# Side-chain recognition between a minibinder and an ArsR family regulator

The target was an ArsR family transcriptional regulator from Bacillota.

Target sequence: MGNEHNALACGNFIEDSIDFDFYKALFDPVRSKILVYIASSGKKSVNEIAENFTQDRSVISRHLDLMSRYGIISKTKINRYVFYEVNSTFILDKFEETTENLKRLLEITKSK

Starting binder sequence: SKSLRKALEKFLKIFKKVHSFFKKLLAIASSDDDDDDDDDDDDDDKEKKAFLLVEIRRAGERVLELLEALLERLQ

Here is the predicted structure of the unmutated complex.
């Protein structure tokens, strides 16, 4: 097997195995604080969240939209109000998937 | 390559640690239903959550650094 072929296959597999954008969304300094706040406080609206942060409401709202888009938090509508809560199952499933994929990558590179 | 394999090993090691901290945080959050008559346990849970927040943020920074390094190797 050529080195170029193995490198391309390994690179493609890594990109398919690790959801880099999800982890960048999850571990952002501001979004990490928002996540822990909601996890410890329960379901919250944008206004309730923004009251506990120094960033403008519009900045907080954009973080929440991004987190919701990546599945980190779930959006629920009760009447005209929108609430957010941590999507614990999705986050933990992502960690499990990534851990399993990394173990497989290490096995593949070892057994060559 | 050997360099890529070492980067993956380091990433897996840190990632497992962060995963463990997240499990603990989310387990505490979901167990709030069990604290129906106990004020003293609320203070302990608050301290545990604060400790886990610090650890998650610190380890998360390391994850982001390692992710960036992996992306650079993938070009």
């Amino acid at each position: 097997m050529g080195n170029e072929h193995n490198a391309l296959a390994c690179g493609n597999f890594i990109e398919d195995s690790i959801d880099f954008d999800f982890y960048k969304a999850l571990f952002d300094p501001v979004r990490s604080k928002i996540l822990v706040y909601i996890a410890s406080s329960g379901k919250k609206s944008v206004n309730e969240i923004a009251e506990n942060f120094t960033q403008d409401r519009s900045v907080i709202s954009r973080h929440l939209d991004l987190m919701s888009r990546y599945g980190i938090i779930s959006k629920t509508k009760i009447n005209r109000y929108v609430f957010y809560e941590v999507n614990s199952t999705f986050i933990l499933d992502k960690f499990e998937e990534t851990t399993e994929n990394l173990k497989r990558l290490l096995e593949i590179t070892k057994s060559k | 390559s050997k360099s890529l394999r070492k980067a993956l090993e380091k990433f897996l090691k840190i990632f497992k640690k962060v995963h463990s901290f997240f499990k603990k945080l989310l387990a505490i959050a979901s167990s709030d239903d069990d604290d129906d008559d106990d004020d003293d346990d609320d203070d302990d849970d608050k301290e545990k959550k604060a400790f886990l927040l610090v650890e998650i943020r610190r380890a998360g920074e390391r994850v982001l650094e390692l992710l960036e390094a992996l992306l650079e190797r993938l070009q």

All structures here were modelled, and every effect on binding should be read as a prediction drawn from them.

## Helix contacts around target F20 and L106

Trial 1 changed the binder from L to M at position 67 and L to F at position 71, and was predicted to be harmless. In the second helix, M67 still lay against target F20 and Y23, and F71 against target F20, so one greasy side chain apparently substituted for another. The starting design remained the parent, the best design so far and the basis for the next trial.

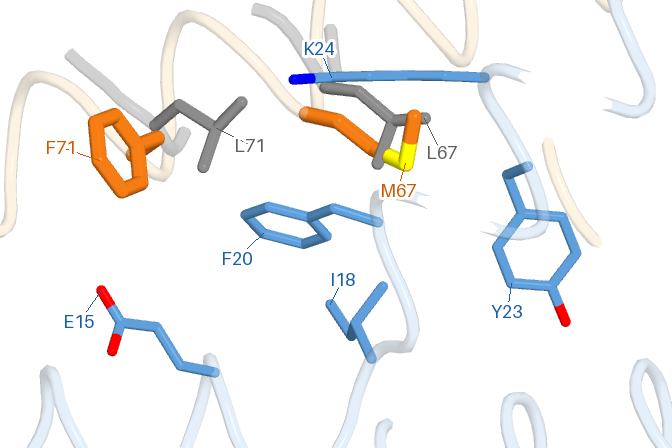
Binder mutations L67M and L71F near target F20 and Y23, with old side chains gray, new ones orange and target residues blue. Throughout, dashed lines are the polar contacts of just the one model drawn; some don't hold up in repeat predictions, and the text doesn't count them.

Trial 2 combined R to G at position 5, E to W at position 9 and L to W at position 53. It ranked far lower, and the binder could not be placed reliably. In the parent, R5 hydrogen-bonded to target T109 and the L106 backbone, E9 touched target L106, and L53 met target V36. Losing the arginine or adding bulky rings could each have been responsible.

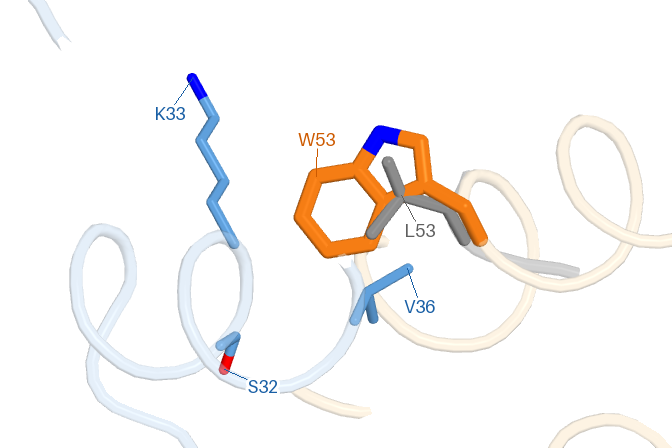
Binder mutation L53W with target S32, K33 and V36.

Predicted binding was also far weaker in trial 3, with L to F at position 8, L to E at position 25 and L to F at position 67. No dependable pose emerged. Binder L8 and L25 had only grazed the target, while L67 had rested on target F20 and Y23. Extra bulk or a charge near target V36 may have been disruptive.

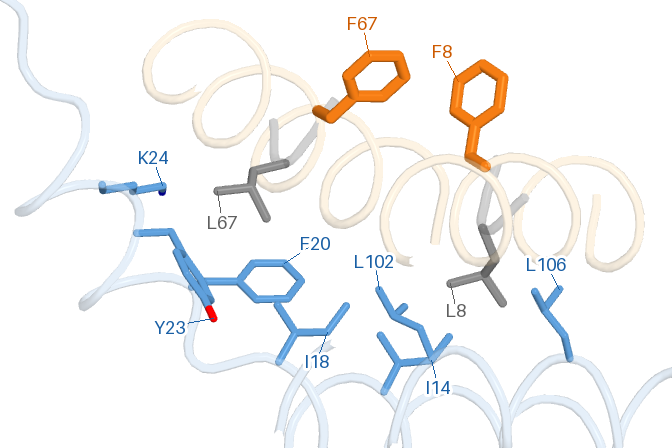
Binder mutations L67F and L8F, overlaid on the parent's pose, with target F20, Y23, L102 and L106.

With R to H at position 5, trial 4 increased predicted affinity. Near the start of the first helix, H5 kept the arginine's hydrogen bonds, added one to the backbone of target K110, and packed against target T109 as well as L106 and K110. A compact ring that is usually uncharged probably suited this lysine-bearing site better than a long cation. This design became the parent.

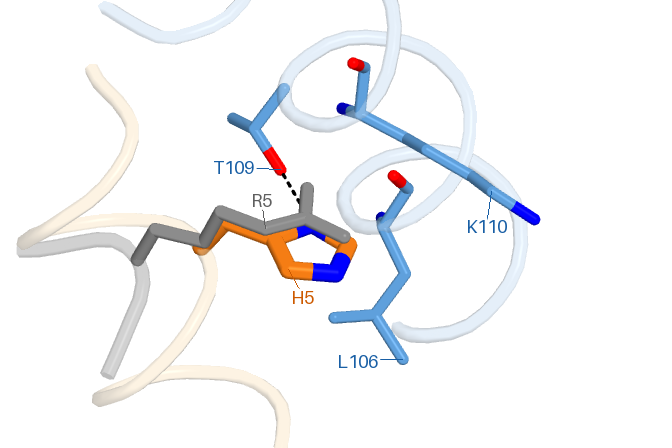
Binder mutation R5H with target L106, T109 and K110.

Trial 5 tested L to F at position 71 alone, and the modelled interaction was essentially unchanged. Like leucine, phenylalanine leaned on target F20, and pairing the aromatic rings brought no evident advantage. The parent kept L71.

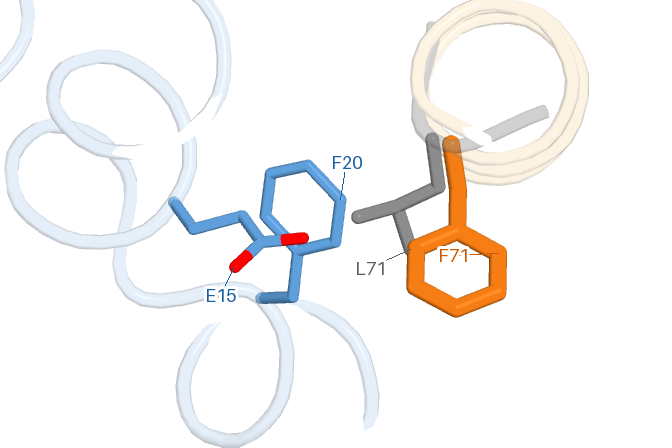
Binder mutation L71F with target E15 and F20.

## The flanks near target V36 and G11

Trial 6 paired K to L at position 49 with L to S at position 74, and predicted binding was stronger. L49 retained the lysine's contact with target S40 and also reached V36, a natural hydrophobic partner. At the far end of the second helix, S74 stayed beside target G11 but gave up I14. Neither mutation was tested separately, and both were carried forward.

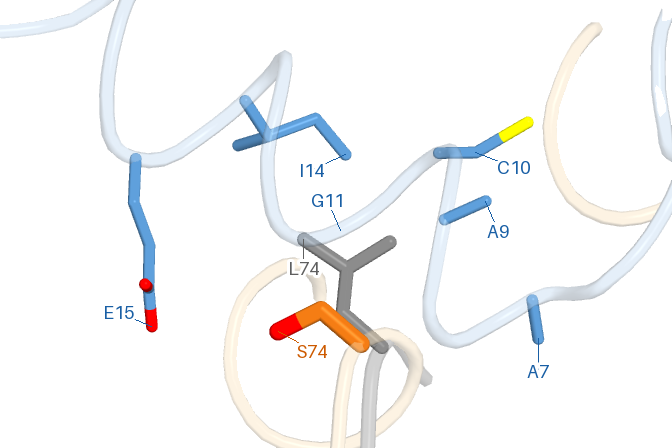
Binder mutation L74S with target G11, I14 and E15.

Trial 7 introduced F to M at position 11, A to G at position 29 and Q to E at position 75, and predicted affinity decreased sharply. The pose shifted, with M11 touching target I14, I18 and F20 but losing the phenylalanine's contact with L102. G29 no longer met target A39, and E75 had no lasting partner. Glycine may also have loosened the first helix.

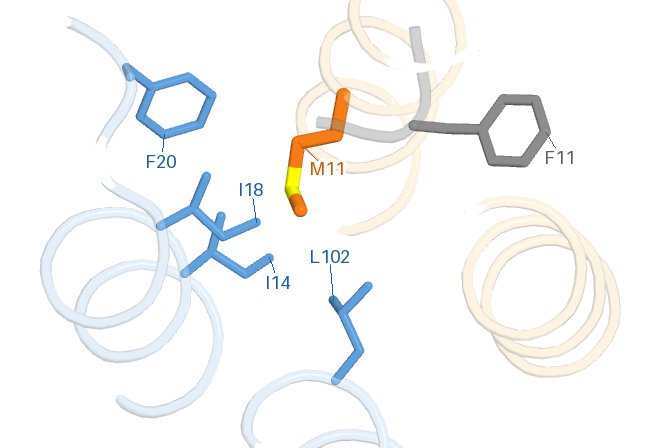
Binder mutation F11M with target I14, I18, F20 and L102, the parent overlaid on the variant's pose.

## The hydrophobic face around target F27, F95 and L102

In trial 8, L to F at position 26 and R to A at position 73 weakened the modelled interaction. Binder L26 had nestled against target S88, I91 and L92. The variant bound in a different pose, where F26 made no stable contact and the previously unengaged position 73 reached target T109. The ring may have been too large for the leucine's site.

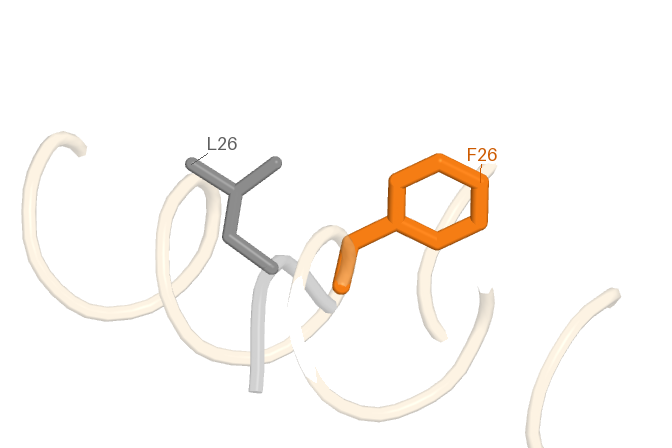
Binder mutation L26F, the parent overlaid on the variant's pose, with no target residue near enough to draw.

V to P at position 18 and L to F at position 64 were predicted to be very harmful in trial 9. The binder adopted another pose: P18 kept target F27 but lost F95, and F64 left the leucine's site on target Y23, K24 and F27. Proline lacks the backbone hydrogen that a helix needs, making it a plausible contributor.

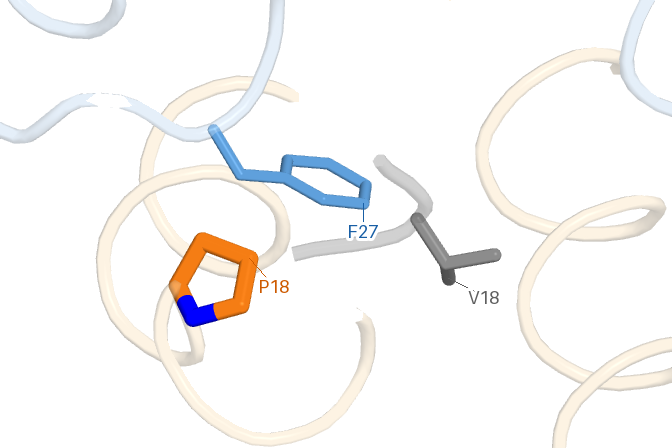
Binder mutation V18P with target F27, the parent overlaid on the variant's pose.

Trial 10 made three mutations, K to R at position 23, L to V at position 25 and G to D at position 60, and ranked much lower. R23 remained peripheral, while the shorter V25 largely withdrew from target V36 and A39. D60 gained a hydrogen bond to target S32 but pressed against F27. Placing a carboxylate against that nonpolar ring may have cost more than the bond returned.

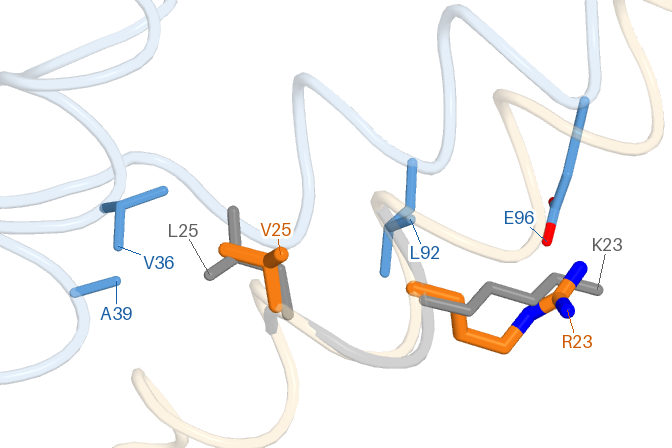
Binder mutations L25V and K23R with target V36, A39, L92 and E96.

Predicted affinity decreased in trial 11, which combined D to L at position 32, L to Y at position 64 and L to D at position 71. Position 32 stayed out of contact. Y64 lost target Y23, K24 and F27, as phenylalanine had, suggesting a site better sized for leucine. D71 left target F20 and E15, whose negative charge could have repelled it.

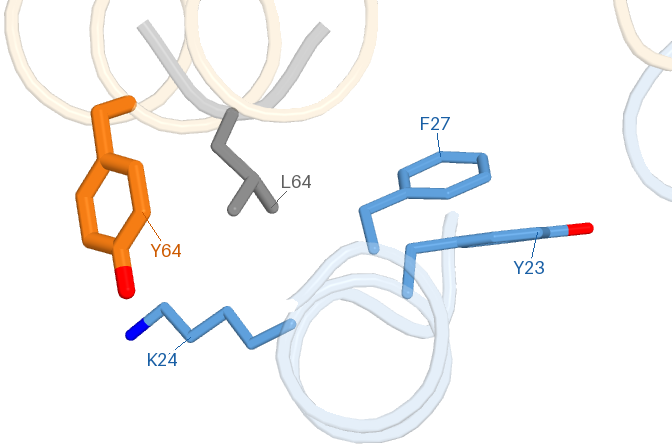
Binder mutation L64Y with target Y23, K24 and F27.

Trial 12, F to Y at position 11, was predicted to be harmful. The phenylalanine had packed on target I18 and L102, whereas tyrosine held no consistent contact. The only addition was a hydroxyl, which these hydrocarbon side chains probably could neither accommodate nor hydrogen-bond.

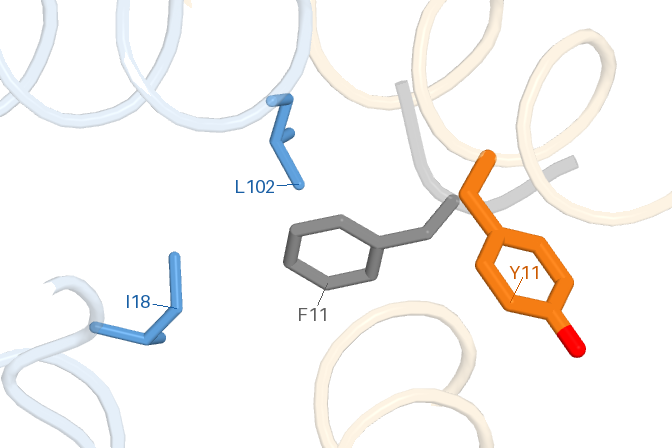
Binder mutation F11Y with target I18 and L102.

F to W at position 22 made the modelled interaction much weaker in trial 13. Binder F22 had been surrounded by target L26, F27, L35, I91 and F95. W22 retained only L35 and F95, and the pose shifted. The double ring was apparently too broad for this pocket.

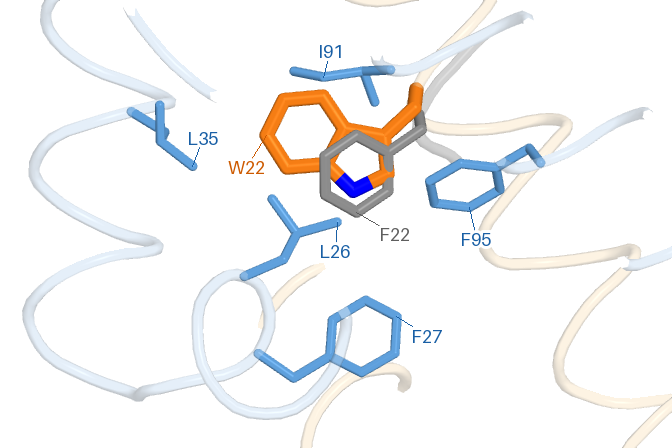
Binder mutation F22W with target L26, F27, L35, I91 and F95.

Trial 14 brought together F to L at position 11, H to T at position 19 and L to Y at position 25, and ranked about level with the parent, which was retained. L11 kept target L102 but lost I18, and T19 kept target F95 but lost E96. Y25 gave up target V36 and hydrogen-bonded to the A39 backbone. Gains and losses may have cancelled.

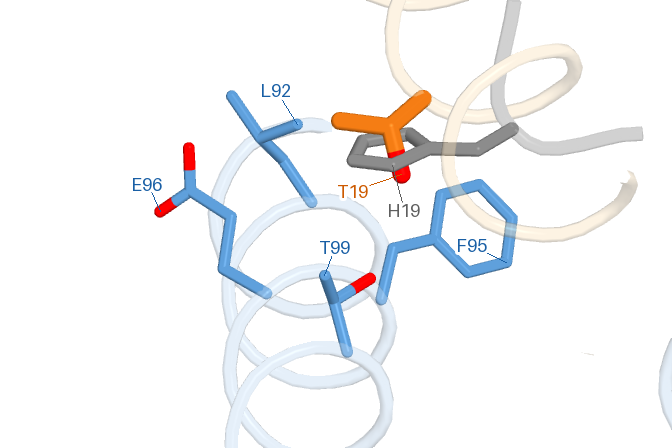
Binder mutation H19T with target L92, F95, E96 and T99.

Trial 15 was predicted to be helpful, with F to I at position 15, F to Y at position 22 and L to G at position 67. I15 kept target Y23, T98 and L102 but released F95. Y22 stayed in the phenylalanine's pocket, losing only target I91, while G67 gave up target I18 and scarcely met F20. Binder F11 now reached target F20, perhaps using the vacated space, although the contacts did not clearly explain the gain. All three mutations entered the parent.

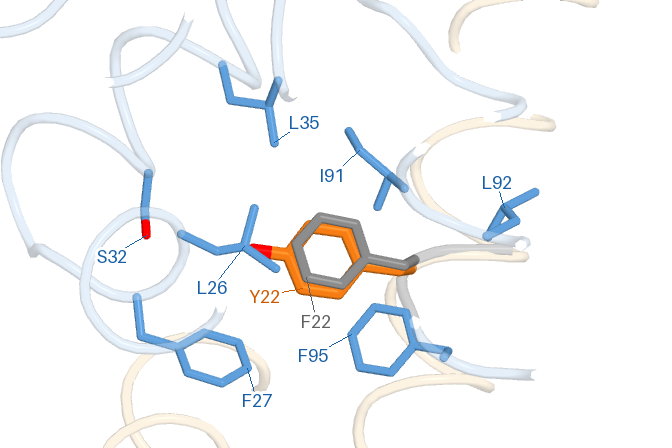
Binder mutation F22Y with target L26, F27, S32, L35, I91, L92 and F95.

## The helix ends near target I14 and L106

Trial 16, with L to F at position 8 and F to N at position 11, gave far weaker predicted binding. F8 preserved the leucine's contacts with target L105, L106 and T109, but N11 lost target I18 and F20, keeping only L102. A small polar amide probably suited this greasy patch poorly, though crowding by F8 could not be excluded.

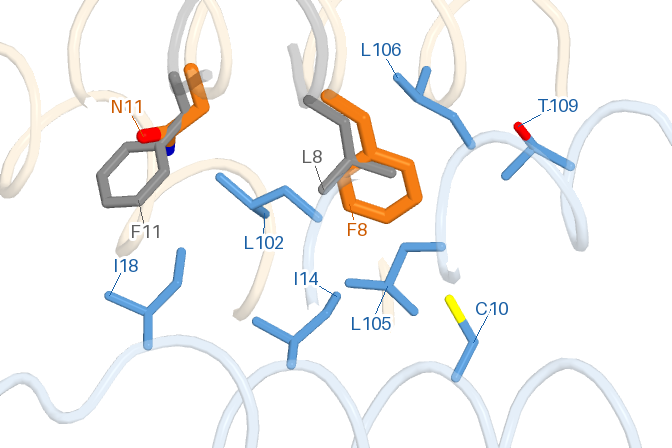
Binder mutations L8F and F11N with target I14, I18, L102, L105, L106 and T109.

L to M at position 49, L to F at position 70 and S to G at position 74 ranked lower in trial 17. F70 met target I14 as leucine had, and positions 49 and 74 only brushed the target before and after. These similar contacts left the decline unexplained.

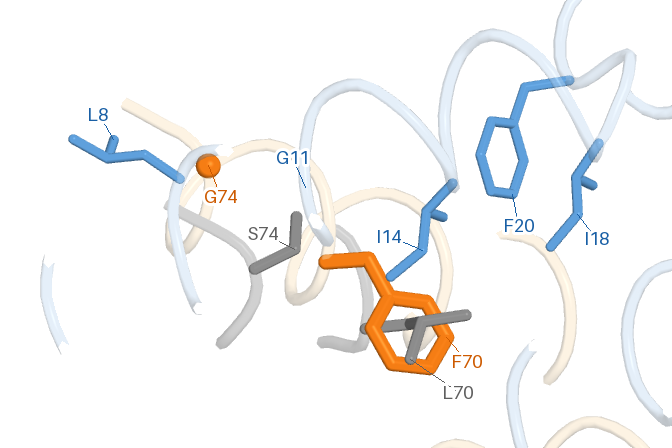
Binder mutations S74G and L70F with target G11, I14, I18 and F20.

In trial 18, L to M at position 8 and L to A at position 53 left predicted affinity about the same. The flexible M8 added target I14 and L102 to the leucine's partners, while A53 kept target V36 but lost S32 and K33. One may have offset the other, and neither was adopted.

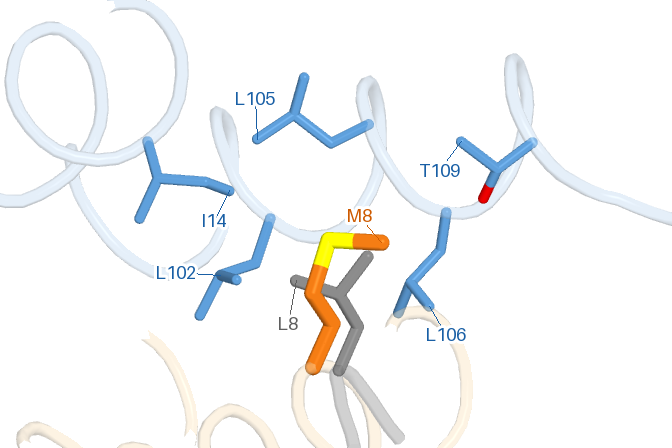
Binder mutation L8M with target I14, L102, L105, L106 and T109.

## The complete interface

The best design came from trial 15. It carried H5, I15, Y22, L49, G67 and S74, ranked far higher than the starting binder, and had a confidently modelled interface.

Final binder sequence: SKSLHKALEKFLKIIKKVHSFYKKLLAIASSDDDDDDDDDDDDDDKEKLAFLLVEIRRAGERVLELGEALLERSQ

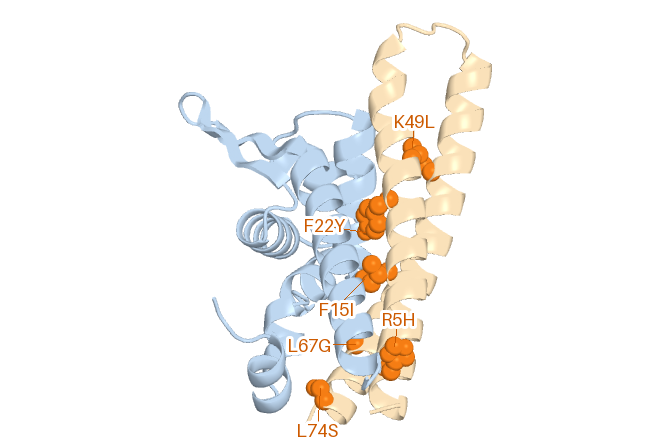
The final complex, with the target pale blue, the binder pale orange and side chains that differ from the start as orange spheres.

The predictions favored a closely fitted, mostly hydrophobic first helix. Binder position 22 took phenylalanine or tyrosine against target L26, F27, L35 and F95. Position 11 suited a nonpolar side chain, with phenylalanine spanning target I18, F20 and L102. Binder L8, L12, I15, V18 and L26 completed this face, and histidine at position 5 supplied hydrogen bonds around target L106, T109 and K110. On the second helix, V63 and L64 covered target F27, and position 71 accepted leucine or phenylalanine against target F20, while position 67 needed no side chain in the final combination.

The clearest things to avoid, according to the models, were tryptophan at position 22 and tyrosine at position 11, each tested alone. Combined mutations also cautioned, less firmly, against aromatic rings at positions 8, 26 and 64, asparagine at 11, proline at 18, and acidic side chains facing the target's hydrophobic surface.